The target is a tryptophan-rich protein of the TIGR02450 family. Its binding site lies across β-strands and their neighbouring loops, and was approached here by a 93-residue helical minibinder. All structures and binding outcomes below were computed, and none was measured.

Target sequence: MHLPARNPLSANKLLNSKWTAALPVNKEKHFIVIKVIEPDTPGAPVTEVELQAVHSQRIQTLPWRALRDASVWRQGWV

Starting binder sequence: QKESLETILKKAEKAGEEGDYDSYAVLYFEAFYNAPSEKEFEKRIAQLKKIADKNPEAKKYIDILEKNLKRGFGLSEPELVAILVKLFKAINQ

Backbone model:
Amino acid sequence: MHLPARNPLSANKLLNSKWTAALPVNKEKHFIVIKVIEPDTPGAPVTEVELQAVHSQRIQTLPWRALRDASVWRQGWV
Amino acid sequence: QKESLETILKKAEKAGEEGDYDSYAVLYFEAFYNAPSEKEFEKRIAQLKKIADKNPEAKKYIDILEKNLKRGFGLSEPELVAILVKLFKAINQ
């Protein structure tokens, strides 16, 4: 398979988007985007978000395009 | 396709029985967002208060949930679900 499955996602839909880890670790199954990180340069595209684990409230910063990888993330709290 | 409120709550109670407090909290969050009336929401709060009887930490989080809904103090979705996780962890500690 040459093209991995992708979740439909655009930058304007990031805030409060809900995600489920396909392979949960440390009891962290459900996640929510809590912040869209504003770029320093006005007009520059958004590249990163803060994603919070529901279980632990742990926050990680990641490129939002990583959420498109359906082998890692399922969209919604499933 | 939208699940019924009763189905969501059945899944939440099953998750709680299995010690899956992550799923318990997110399913309760969905049930609150899909509650058909303020009366139905108040019913859910009353059920949580009964579960939290003699548990002051749990009652603290229930009071925050109830205040948020009655006054519209604008807790964000992440804040609401975080409070639910803390509530369910407190109930089971």
């Amino acid at each position: 398979m040459h093209l991995p499955a992708r979740n439909p996602l655009s930058a304007n839909k990031l805030l409060n988007s809900k995600w489920t880890a396909a392979l949960p670790v440390n009891k962290e199954k459900h996640f929510i985007v809590i912040k869209v990180i504003e770029p320093d340069t006005p007009g520059a595209p958004v590249t990163e978000v803060e994603l919070q684990a529901v279980h632990s409230q742990r926050i990680q910063t990641l490129p939002w395009r990583a959420l498109r990888d359906a082998s890692v993330w399922r969209q919604g709290w499933v | 396709q939208k699940e019924s409120l009763e189905t969501i709550l059945k899944k939440a109670e099953k998750a709680g029985e299995e010690g899956d407090y992550d799923s318990y909290a997110v399913l309760y969050f969905e049930a609150f967002y899909n509650a058909p009336s303020e009366k139905e929401f108040e019913k859910r709060i009353a059920q949580l208060k009964k579960i939290a009887d003699k548990n002051p930490e749990a009652k603290k989080y229930i009071d925050i949930l109830e205040k948020n809904l009655k006054r519209g103090f604008g807790l964000s979705e992440p804040e609401l679900v975080a409070i639910l996780v803390k509530l369910f962890k407190a109930i089971n500690q």

The target's strands contributed N16, K18, H30, I32, I34 and Q57 to the site, and its loops K29, V54, H55 and W77. The starting binder met this surface with D22, V26 and F29 from helix 2, and E77, P78, V81, A82, V85 and K89 from helix 5. Every change was made in the binder, on the running best at the time.

Y21A removed a helix 2 tyrosine that had no consistent contact with the target. The mutant came out ahead in the prediction and became the running best. The alanine only grazed target H55, while binder D22 gained packing against target K29 and binder E77 lost its contact with target N16. Removing the ring may have let neighbouring D22 settle against the target.

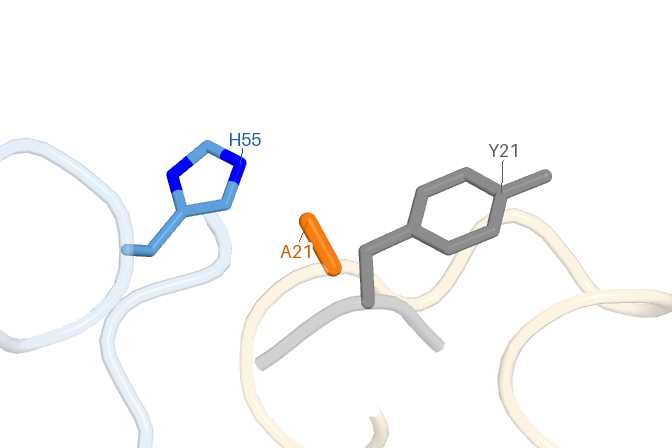
Y21A beside target H55, with the old side chain in gray, the new one in orange and the target in blue. Throughout, dashed lines are the polar contacts of just the one model drawn; only those that persist from model to model count as bonds in the text.

V85A shortened a helix 5 side chain that rested on target V54. This mutant was expected to be a stronger binder, and the change was kept alongside Y21A. Alanine still reached V54, and binder E77, K86 and K89 gained packing against target N16, Q57 and H55, respectively, although D22 gave up its packing on K29. The smaller residue probably let helix 5 sit more snugly along its length.

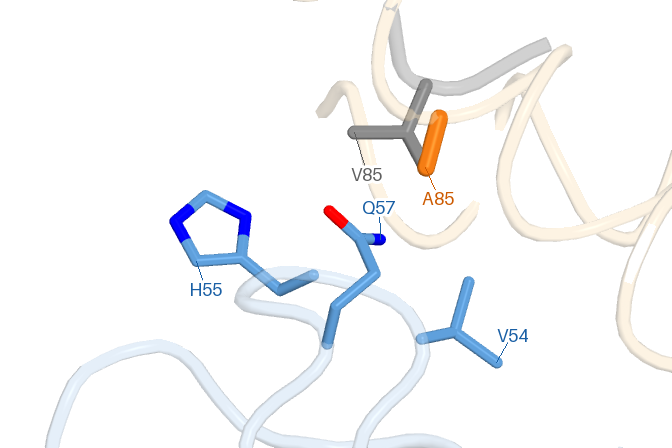
V85A with target V54, H55 and Q57.

One turn back along helix 5, V81I added a carbon to the valine lying against target V54 and W77. It was predicted to impair binding severely. No reliable bound arrangement emerged, which suggested that this hydrophobic patch had little room to spare.

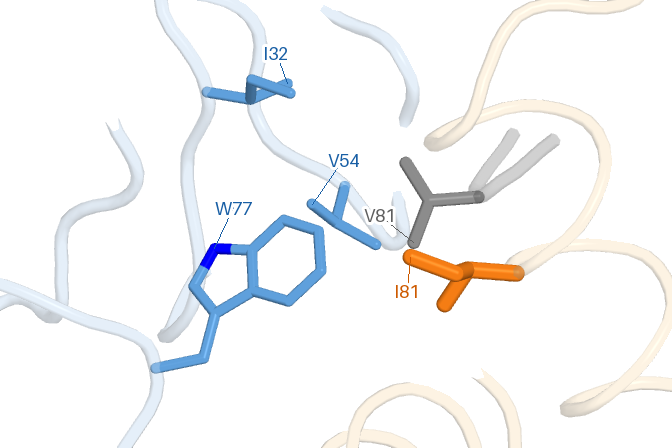
V81I among target I32, V54 and W77.

Binder E77 formed a salt bridge with target K18 and touched N16, and E77L replaced it with a hydrophobic residue. The change was computed to be strongly unfavorable, and the binder could not be placed with confidence. Leucine cannot pair with a lysine's charge, so the lost salt bridge was the likely cause.

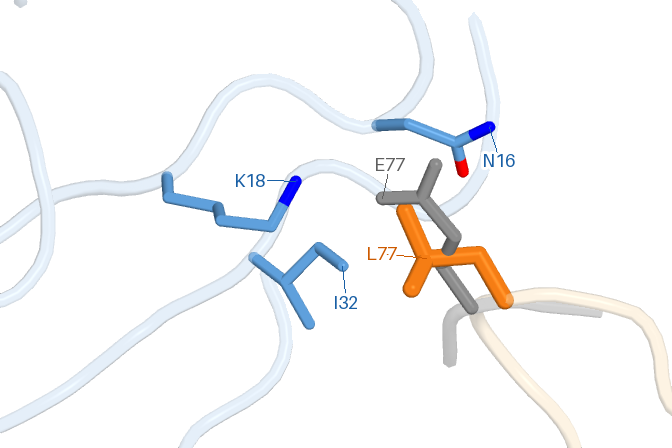
E77L laid onto the earlier design's pose, with target N16, K18 and I32.

V81L exchanged the valine on target V54 and W77 for a longer side chain that branches farther from the backbone. The mutant fell far behind in the prediction. Its position on the target was uncertain, but since leucine is also hydrophobic, size or shape was presumably the problem.

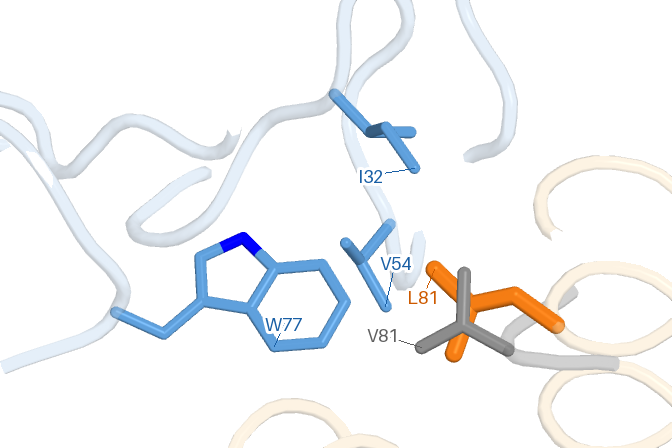
V81L with target I32, V54 and W77.

A82S added a hydroxyl to the helix 5 alanine that lay against target Q57. A much weaker binder was expected, and no dependable complex was obtained. Serine favors helices less than alanine does, and its hydroxyl may have been costly to bury.

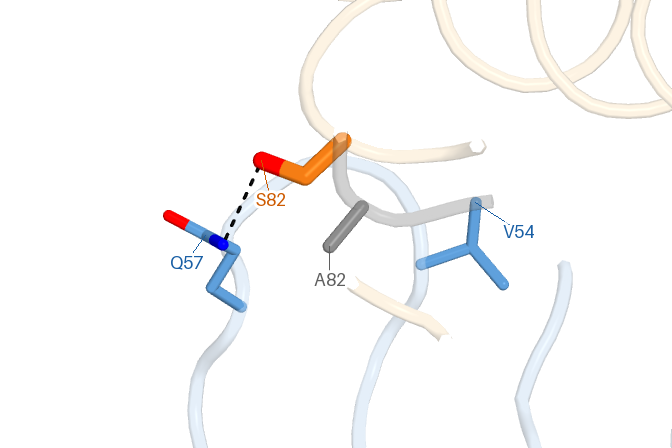
A82S near target V54 and Q57.

At the same contact with target Q57, A82Y put an aromatic ring in place of the small methyl side chain. Predicted binding dropped sharply, leaving no trustworthy placement to inspect. The ring may have been too bulky for a spot where the helix passed close to the target.

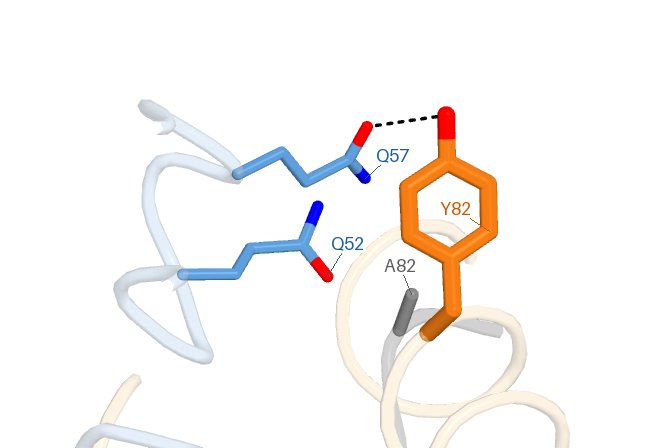
A82Y with target Q52 and Q57.

D22M replaced a helix 2 aspartate that, in the running best, hydrogen-bonded to the backbone of target K29 and H30 and to the H30 side chain, while packing against H30 and H55. The change was computed to be highly unfavorable. Methionine kept only the H55 contact, and the binder shifted. Its E30 picked up target W77 and a salt bridge to K18, while its F29, E77 and P78 lost their packing on target K18, N16 and I34, respectively. The aspartate's hydrogen bonds apparently held the whole interface in register.

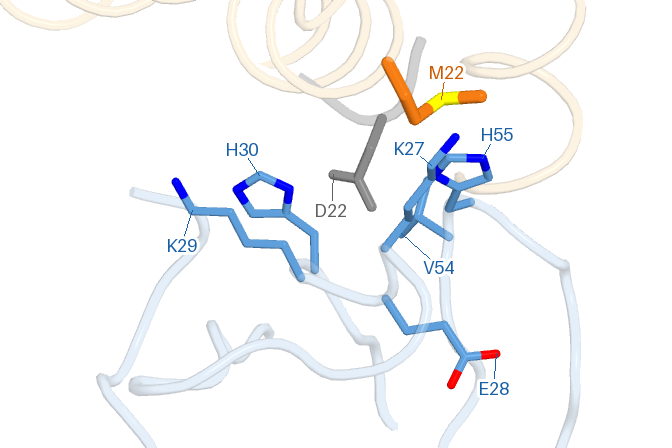
D22M with target K27, E28, K29, H30, V54 and H55.

D22Q offered target K29 and H30 a longer, neutral amide in place of that hydrogen-bonded carboxylate. This mutant came out far behind in the prediction, without a well-defined binding mode. Polarity alone seemed insufficient, and the site probably needed aspartate's charge, its short reach or both.

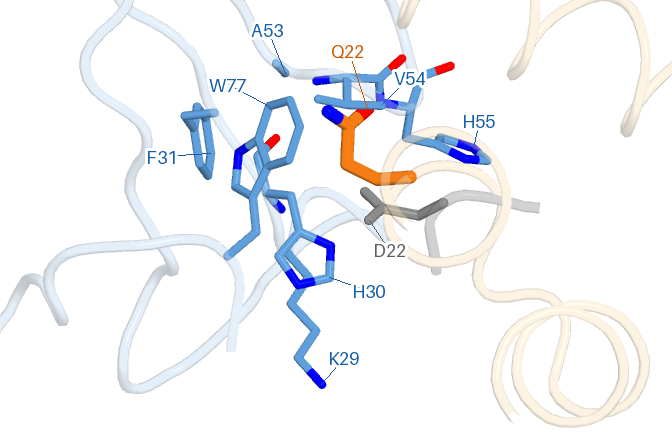
D22Q superimposed on the earlier design's pose, with target residues including K29, H30 and H55.

F29Y added a hydroxyl to the helix 2 ring that leaned on target K18 and W77. It was predicted to impair binding greatly. Tyrosine kept the same partners, so the contacts did not explain the loss.

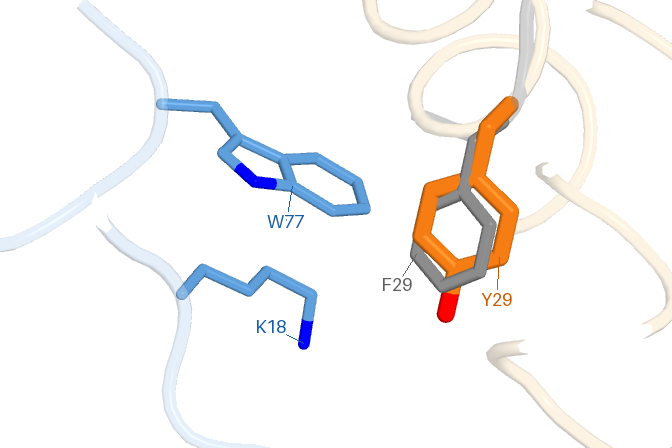
F29Y beside target K18 and W77.

D22K reversed the charge of the aspartate bonded to target K29 and H30. The mutant was expected to be a far weaker binder, and its placement was unresolved. Lysine cannot accept hydrogen bonds as a carboxylate does, and the target's nearby lysines may also have repelled it.

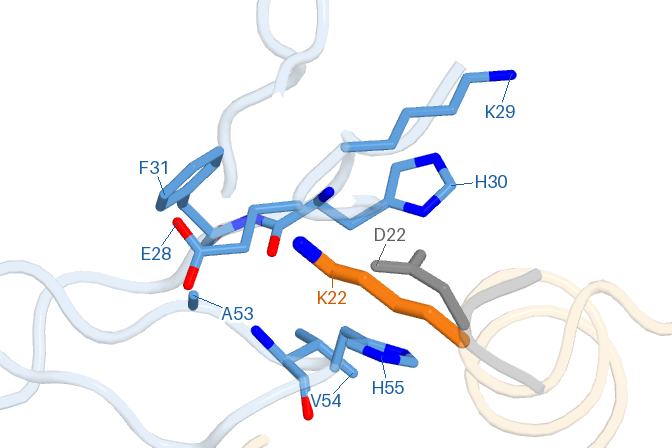
D22K laid onto the earlier design's pose, with target residues including E28, K29, H30 and H55.

P78I replaced the proline early in helix 5 that sat against target I32 and I34. The change was computed to be very unfavorable, with no convincing bound structure. Proline's compact ring may have fitted the isoleucines, or shaped the start of the helix, in a way that a branched side chain could not.

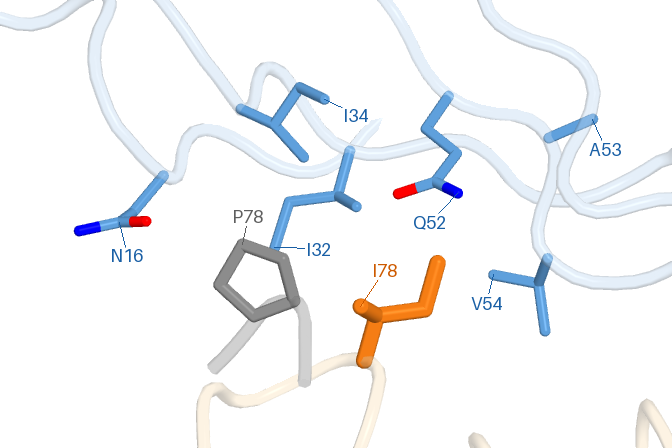
P78I with surrounding target residues including I32 and I34.

Y33K put a lysine on helix 2 in place of a tyrosine that made no persistent target contact. It was predicted to improve binding and joined Y21A+V85A in the running best. The lysine made no lasting contact either, so direct interactions did not account for the gain. An effect on the binder's own surface or fold was possible.

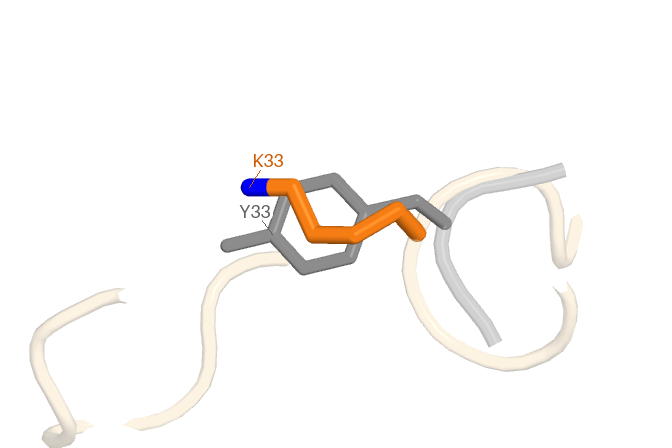
Y33K, with no target residue close enough to be drawn.

V81L was then made on the running best carrying K33, where the valine still lay on target V54 and W77. The mutant came out behind in the prediction. This time leucine could be seen to keep those contacts and reach target I32, but binder A82 lost its contact with target Q57. The extra bulk may have propped the helix away from the surface.

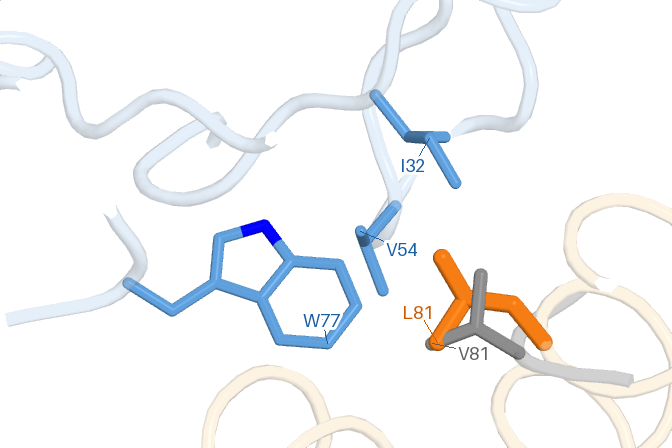
V81L in the design carrying K33, with target I32, V54 and W77.

L75I altered a binder loop residue with no regular partner on the target. Predicted binding was essentially unchanged, and the change was not carried forward. Isoleucine likewise stayed off the interface, which probably explained the indifference, although binder D22 gained packing against target K29.

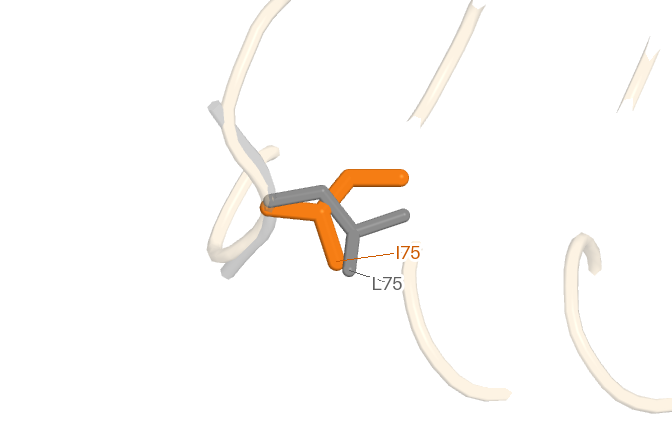
L75I, with no target residue near enough to show.

A25I enlarged a helix 2 alanine that only brushed target V54. The result was expected to be a weaker binder. Isoleucine did pack against V54, and binder A21 and A85 gained contacts with target H55 and Q57, respectively. However, binder D22 lost target H55, V26 lost V54, and A82 lost Q57. The larger residue seemed to make its contact at the expense of the existing fit.

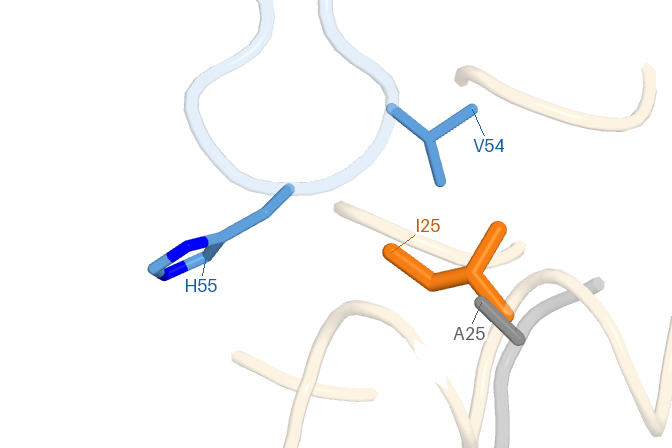
A25I next to target V54 and H55.

A82S was also repeated with K33 present, again altering the alanine that rested on target Q57. It was computed to be unfavorable. Serine made only glancing contact with Q57, consistent with a small nonpolar side chain suiting this position better.

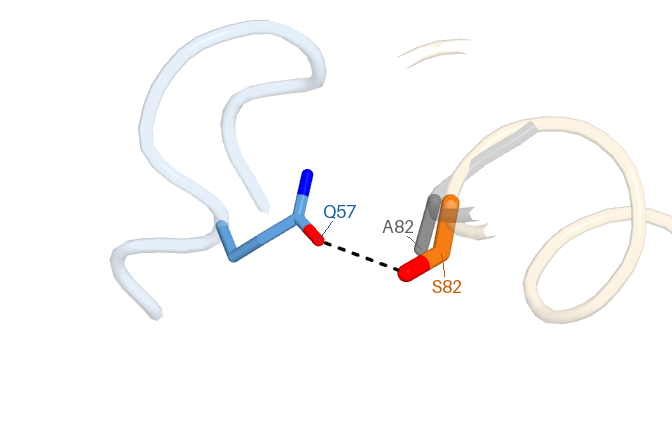
A82S in the design carrying K33, with target Q57.

E77L was revisited on this running best, where the glutamate's contact was the salt bridge to target K18, without the packing on N16. The change was predicted to impair binding heavily, and again no credible complex emerged. That strengthened the inference that the charge pair was what mattered.

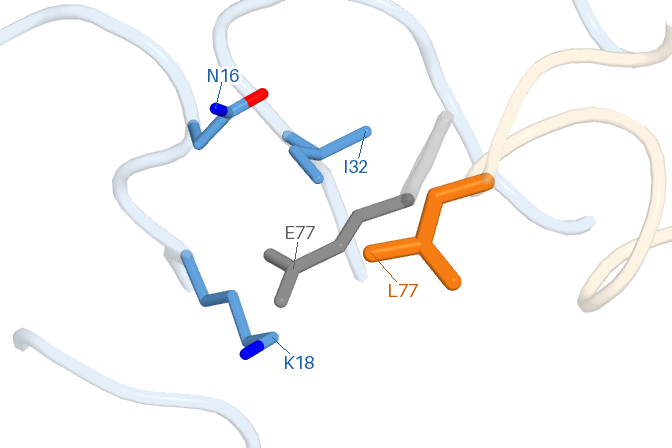
E77L with target N16, K18 and I32.

V81A trimmed the valine on target V54 and W77 to a methyl group. The mutant ended far behind in the prediction and had no settled position on the target. Alanine probably left the hydrophobic patch underfilled, whereas isoleucine and leucine had overfilled it.

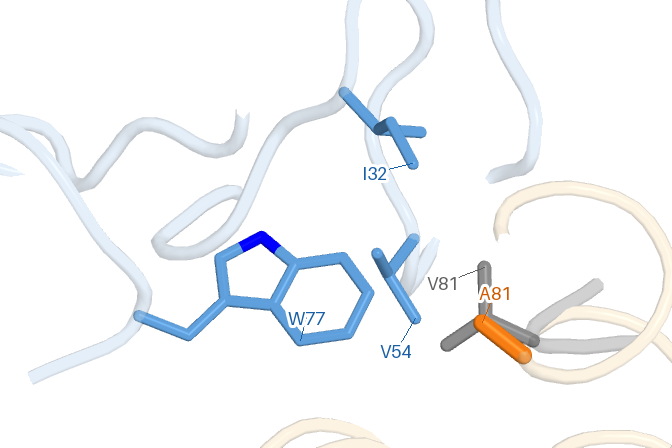
V81A among target I32, V54 and W77.

The best design overall was Y21A+V85A+Y33K. It was expected to be a much stronger binder than the starting design, and its interface was modelled with confidence.

Final binder sequence: QKESLETILKKAEKAGEEGDADSYAVLYFEAFKNAPSEKEFEKRIAQLKKIADKNPEAKKYIDILEKNLKRGFGLSEPELVAILAKLFKAINQ

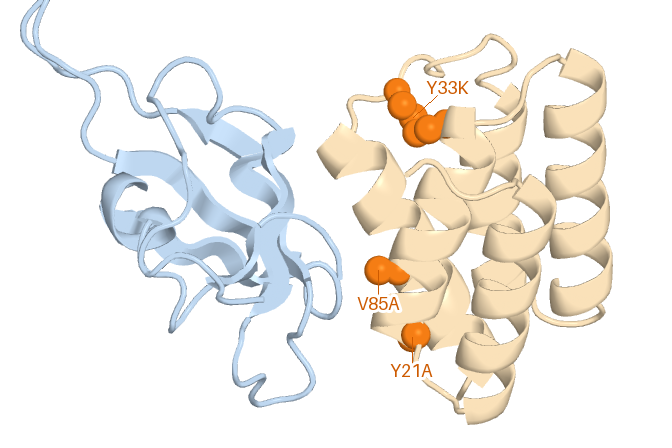
The final complex, with the target in pale blue, the binder in pale orange and the side chains that differ from the start as orange spheres.

The predictions favored a binder with acidic anchors flanking a closely fitted hydrophobic centre. Binder D22 supplied hydrogen bonds to target K29 and H30, and E77 paired with target K18. Between them, the preferred residues were valine at 81 against target V54 and W77, proline at 78 against I32 and I34, and phenylalanine at 29 against K18 and W77. Binder V26, K86 and K89 also made contacts but were never varied.

Around that centre, the predictions favored alanine at binder positions 21, 25, 82 and 85, and lysine over tyrosine at 33, outside the direct contacts. They argued against replacing either acid, resizing V81, substituting P78, adding a hydroxyl at 29 or 82, or putting bulk where the helices ran close to the target.